# Mutating a nanobody against a DUF2190 family protein

The starting design is a 122-residue nanobody that sits against a largely loop-built surface of its target, a DUF2190 family protein from Pseudomonadaceae.

Target: MSAQASKTREGEVLPIVSPGASRGKSALIQGTAFTSDVIQGEALYIFCQSLIHLAEGNTVSDTDAPIDARGGCYLNANRGRQVSVKLLAGEEPATVWIHEVR

Starting nanobody: QVQLQESGGGLVQAGGSLRLSCAAAGRIPSNALVGWFRQAPGKEREFVGTMLVRDGKTYYADSVKGRFIISRDNAKNTVYLQMNSLKPEDTAVYYCAAIWVDRRRGELLIYWGQGTQVTVSS

Residues are numbered sequentially along each chain, not by an antibody scheme. All structures and binding effects described here are computed, and none has been measured.

The nanobody's CDR1 and CDR2 loops meet target L51 and the stretch from P66 to D68, with CDR2 also reaching L88 and E91. CDR3 runs past target A65 to the strand spanning C73 to N76, and framework residues F37 and F47 add contacts around target D62 and T63. Each trial mutates the baseline, the best design so far, and is compared with it.

## Trial 1: N31→S/L33→I

In CDR1, N31 grazes target D68, while L33 rests against target L51, P66 and I67. The pair is predicted to be severely damaging, and no reliable binding pose emerges. Isoleucine branches closer to the backbone than leucine and may fit poorly, but either mutation could be responsible.

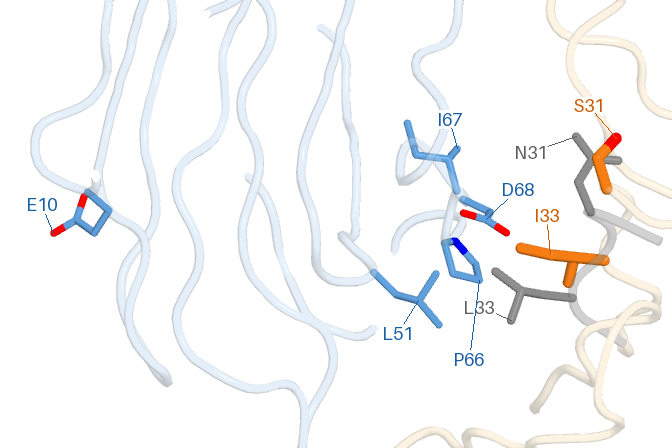
N31→S/L33→I near target L51, P66, I67 and D68, with old side chains in gray, new ones in orange and target residues in blue. In every panel, a dashed line is a polar contact in that particular model; the text goes by what most predictions agree on, which may be fewer bonds.

## Trial 2: L33→V/R104→E

Valine shortens the side chain facing target L51, P66 and I67, and glutamate reverses the charge of CDR3's R104, which has no persistent target contact. The calculation strongly disfavors the pair and cannot place the nanobody with confidence. Early branching at position 33 is again a suspect, although the charge reversal may also matter.

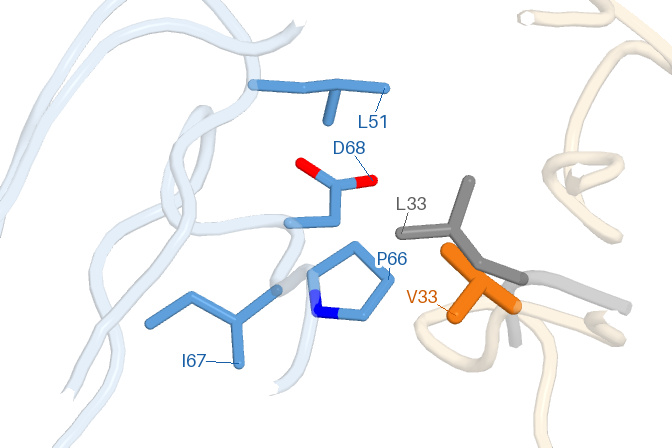
L33→V beside target L51, P66, I67 and D68.

## Trial 3: P29→H

P29 lies in CDR1 and makes no lasting contact with the target. The histidine variant is predicted to bind much worse, with no dependable pose. Contacts do not explain this; proline's rigid ring may help shape the loop.

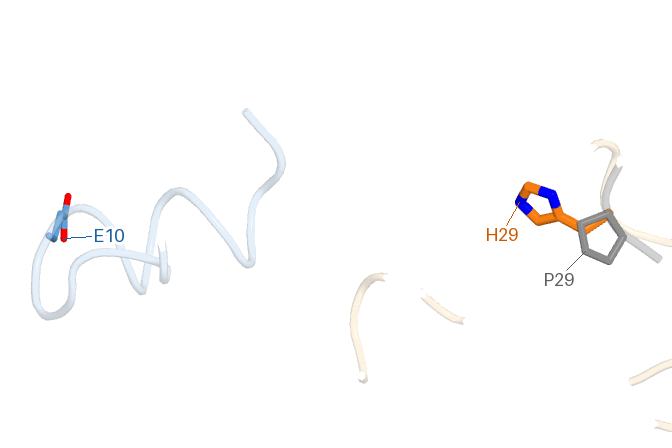
P29→H, shown with target E10.

## Trial 4: Y59→S/I99→L

Y59 in CDR2 lies against target L51, L88 and E91, and I99 in CDR3 covers target A65 and P66. The predicted effect is strongly negative, and the pose becomes uncertain. Losing the large ring is a plausible cause, but this trial cannot separate it from the reshaping of position 99.

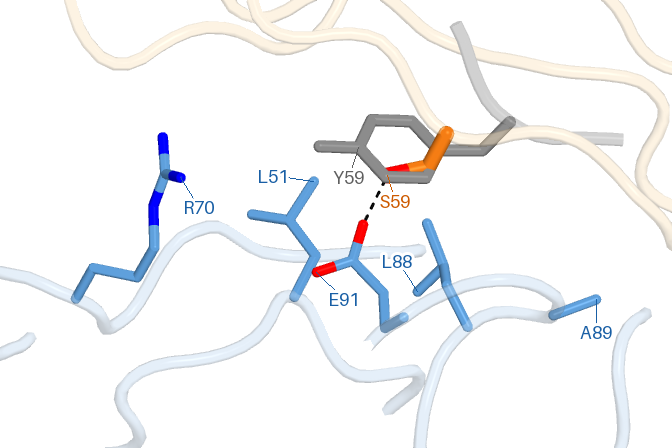
Y59→S near target L51, L88 and E91.

## Trial 5: Y59→F

Phenylalanine keeps the ring that meets target L51, L88 and E91 and removes only the hydroxyl. The variant is far inferior by the score and has no trustworthy pose. The hydroxyl therefore seems important, perhaps as a polar partner for target E91.

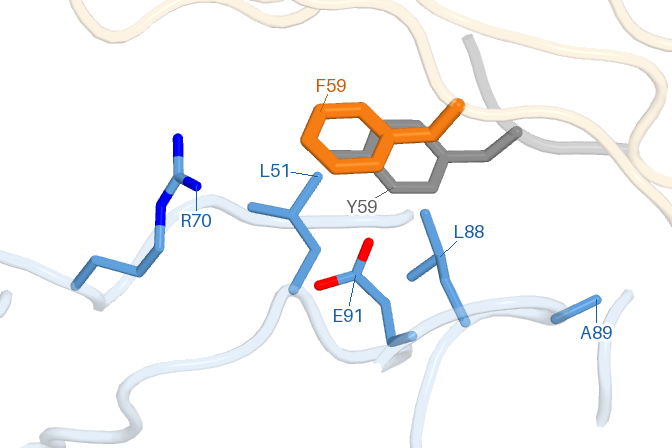
Y59→F near target L51, L88 and E91.

## Trial 6: Y59→T

Threonine offers a hydroxyl but no ring to the same patch of target L51, L88 and E91. It is predicted to be very damaging, leaving the placement unresolved. Such a short side chain probably can neither cover the leucines nor carry its hydroxyl as far as tyrosine does.

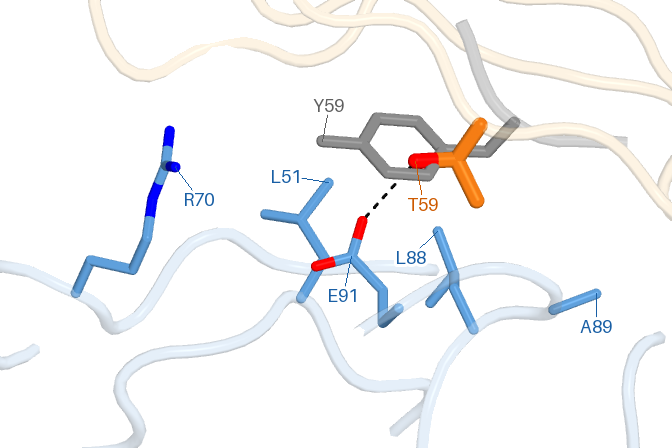
Y59→T near target L51, L88 and E91.

## Trial 7: I99→Y

This CDR3 mutation replaces the isoleucine over target A65 and P66 with a larger aromatic residue. The calculation disfavors it and finds no convincing pose. There may be too little room for a ring so close to the target loop.

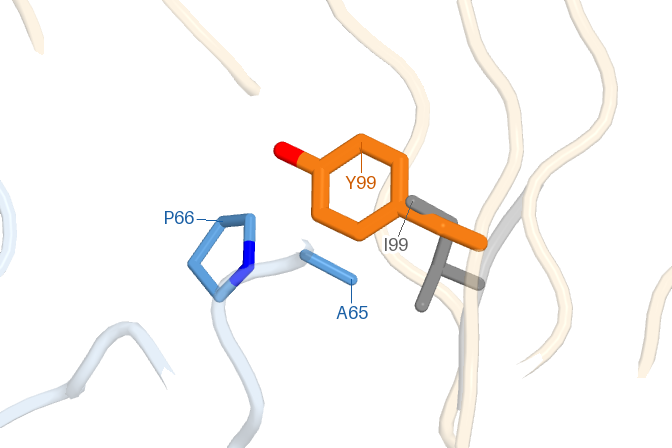
I99→Y beside target A65 and P66.

## Trial 8: R103→K/L108→T

Within CDR3, R103 only brushes target Y74, whereas L108 leans on target A65. The double mutant is predicted to bind far worse, and its position is poorly defined. Smaller, more polar threonine may cover the alanine less well, though the lysine could share the blame.

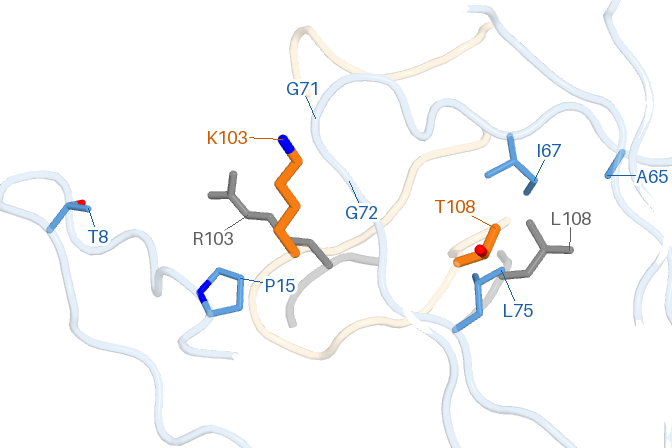
R103→K/L108→T, with target residues including A65, I67 and L75.

## Trial 9: Y59→R

Arginine brings a long, positive side chain to the place where tyrosine touches target L51, L88 and E91. The predicted effect is sharply negative, with no reliable pose. A possible attraction to target E91 apparently cannot replace tyrosine, and the substitutions here together suggest a need for both ring and hydroxyl.

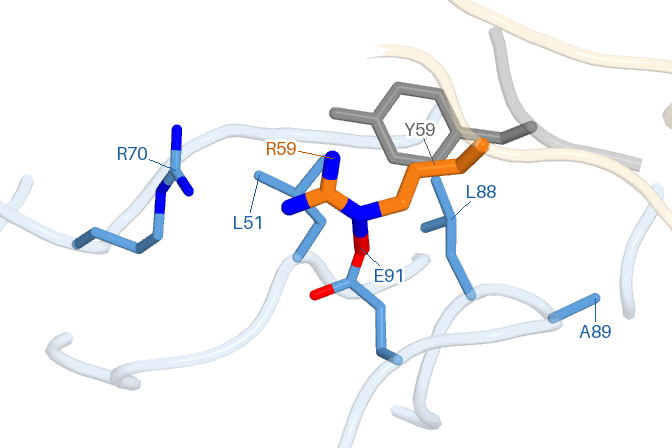
Y59→R near target L51, L88 and E91.

## Trial 10: R54→M/D55→R

In CDR2, R54 forms a salt bridge with target D68 but lies close to the like charge of target R70, which D55 lightly touches. The calculation heavily disfavors the pair and settles on no clear pose. Methionine cannot form the salt bridge, and the new arginine may repel target R70; either could account for the loss.

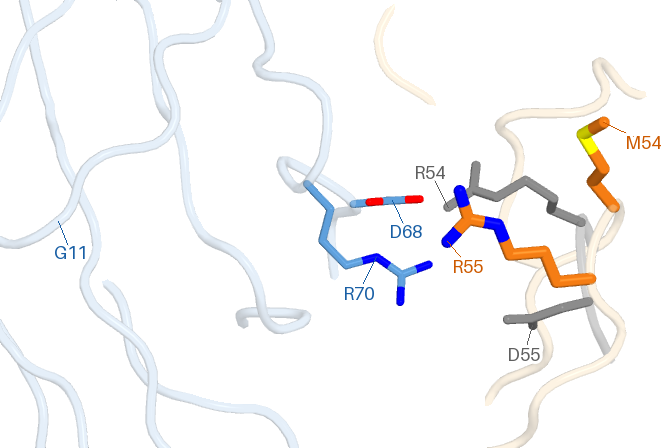
R54→M/D55→R near target D68 and R70.

## Trial 11: L52→P

L52, also in CDR2, rests against target D68. Proline is predicted to be advantageous, and this variant becomes the baseline.

P52 makes only glancing contact with target L51, D68 and R70, but the interface shifts around it. Nanobody L33 gains target D68, F47 gains target L88, F37 moves from target T63 to P66, and I99 loses target A65. The compact, rigid proline may let the surrounding residues seat better.

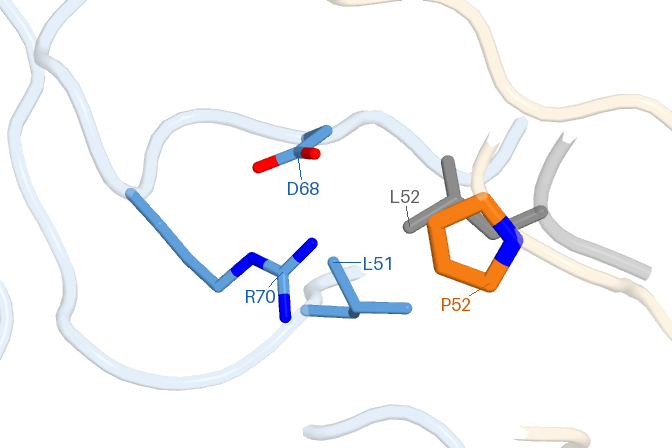
L52→P beside target L51, D68 and R70.

## Trial 12: V101→I/G106→W

In CDR3, nanobody V101 touches target I67, C73 and L75, while G106 makes a backbone-to-backbone hydrogen bond with target N76. The double mutant is predicted to bind far better, and both mutations join proline 52 in the baseline.

I101 keeps the valine's partners. W106 preserves the hydrogen bond and spreads its ring over the target's A43, Y74, L75 and V101. Burying this mostly nonpolar patch is a likely source of the gain, though this trial alone cannot apportion credit.

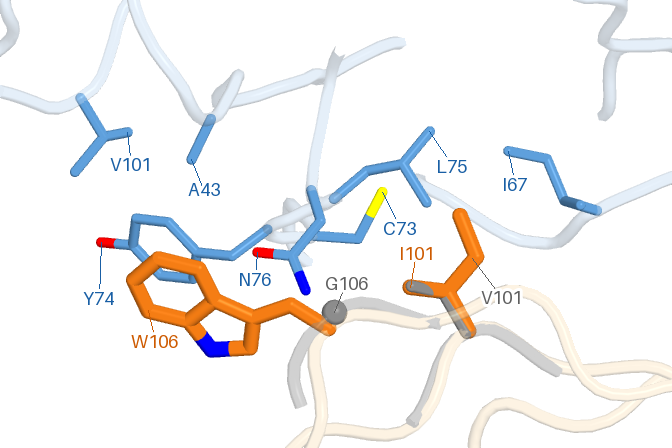
V101→I/G106→W against target A43, I67, C73, Y74, L75, N76 and V101.

## Trial 13: W106→G

This reversion keeps I101 but removes the ring covering the target's A43, Y74, L75 and V101. The result is far inferior by the score. Glycine retains only the backbone hydrogen bond with target N76, which isolates the tryptophan side chain as a major contributor to predicted binding.

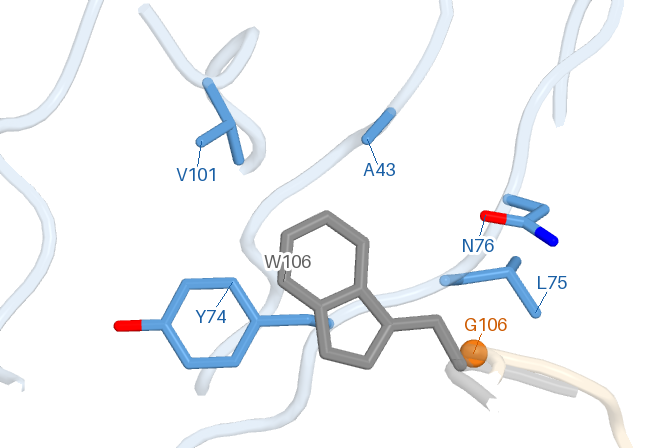
W106→G near target A43, Y74, L75, N76 and V101.

## Trial 14: D55→T

In the current baseline, D55 of CDR2 forms a salt bridge with target R70. Neutral threonine is predicted to be damaging. It makes only marginal contact with that arginine, suggesting that the negative charge is what counts here.

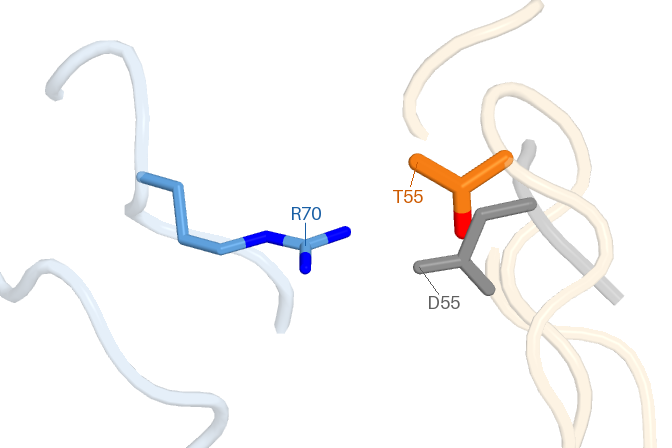
D55→T beside target R70.

## Trial 15: L33→N/R105→N

L33 now touches target L51, P66, I67 and D68, and R105 in CDR3 makes a backbone hydrogen bond to target N76. The pair is predicted to be tolerated, with essentially no change, so the baseline stands.

N105 keeps the backbone bond. N33 retains only target P66 but hydrogen-bonds to its backbone. Elsewhere, nanobody T50 gains contact with target P66, and nanobody K57 forms a salt bridge with target E91. These gains may offset the lost packing. Asparagine also branches where leucine does, unlike isoleucine and valine, though those were tried with other mutations on an earlier baseline.

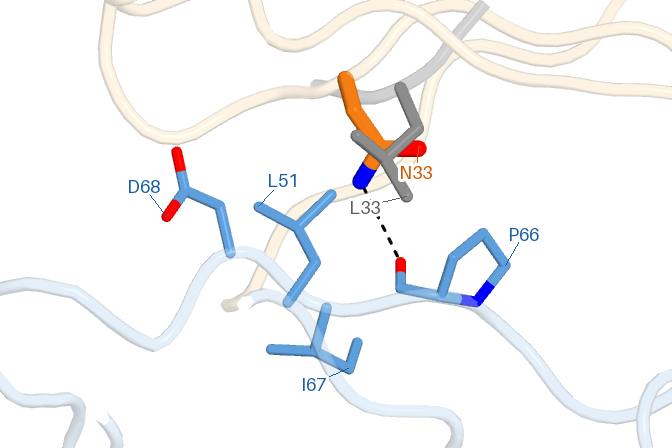
L33→N beside target L51, P66, I67 and D68.

## Trial 16: W106→Y

Tyrosine presents a smaller aromatic ring to the patch formed by the target's A43, Y74, L75 and V101. The variant is predicted to bind worse. Y106 keeps the backbone hydrogen bond and touches target A43, Y74, L75 and N76, but misses the target's V101. Tryptophan's broader surface probably covers the patch more fully.

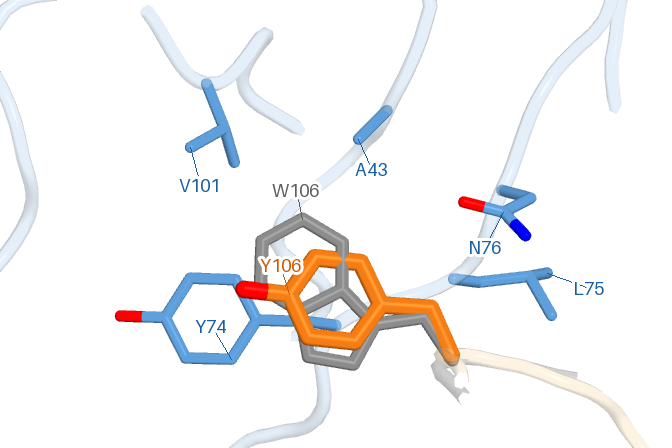
W106→Y against target A43, Y74, L75, N76 and V101.

## Trial 17: T50→S

T50 in CDR2 just reaches target L88, and serine removes its methyl group. The predicted effect is negative. S50 makes the same faint contact, so the contacts offer no explanation; the methyl may support neighboring nanobody residues.

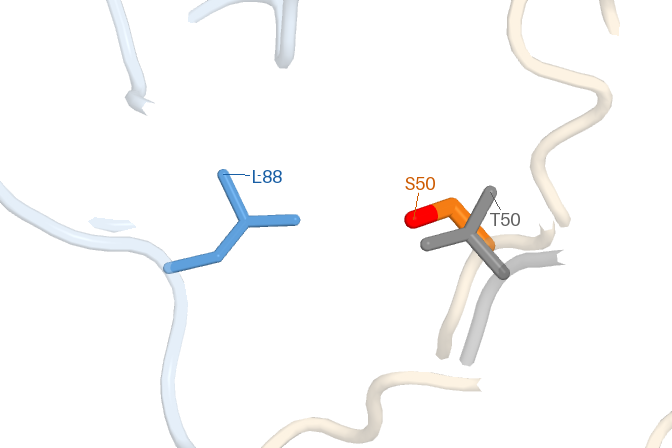
T50→S near target L88.

## Trial 18: I110→V

I110 in CDR3 only skims target A65 in this baseline. Valine is predicted to be tolerated, with no real gain or loss, and is not carried forward. It keeps the light contact, so the extra carbon seems to matter little. A hydrogen bond also appears elsewhere, between nanobody S30 and target E10.

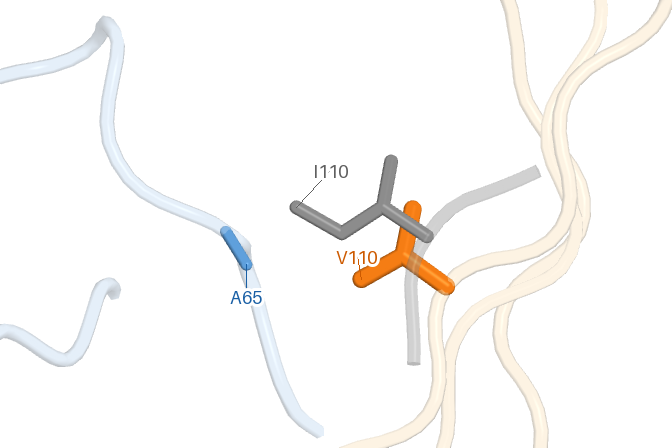
I110→V near target A65.

## The resulting design

The best design is that of trial 12, carrying L52→P/V101→I/G106→W. It is predicted to bind far better than the starting nanobody, and its interface is modelled with confidence.

Final nanobody: QVQLQESGGGLVQAGGSLRLSCAAAGRIPSNALVGWFRQAPGKEREFVGTMPVRDGKTYYADSVKGRFIISRDNAKNTVYLQMNSLKPEDTAVYYCAAIWIDRRRWELLIYWGQGTQVTVSS

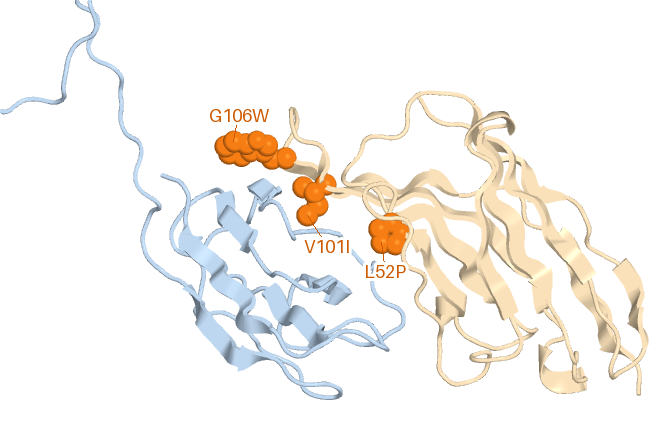
The whole final complex, with the target in pale blue, the nanobody in pale orange and the side chains that differ from the start as orange spheres.

## What this target wants from a binder

The predictions favor a broad aromatic side chain over the target's A43, Y74, L75 and V101, alongside backbone hydrogen bonds from binder positions 105 and 106 to target N76. Tryptophan at 106 is preferred to tyrosine and strongly preferred to glycine. Nearby, binder I101 covers target I67, C73 and L75, although its advantage over valine is not established.

In CDR2, the calculations favor tyrosine at 59, which in the final model lies against target L51 and L88 and hydrogen-bonds to E91. They also favor complementary charges, with binder D55 opposite target R70 and, less certainly, binder R54 opposite target D68. Proline is preferred to leucine at 52, and threonine to serine at 50.

Nonpolar binder residues L33, F37, I99 and L108 cover the target loop from A65 to D68, while F47 meets target L88. Valine at 110 and the asparagine pair at 33 and 105 appear acceptable.

The predictions argue against shrinking residue 106, neutralizing D55, replacing Y59, or placing tyrosine at 99 or histidine at 29. The last three warnings come from the starting design, whose modelled pose is easily lost, so they may partly reflect its fragility.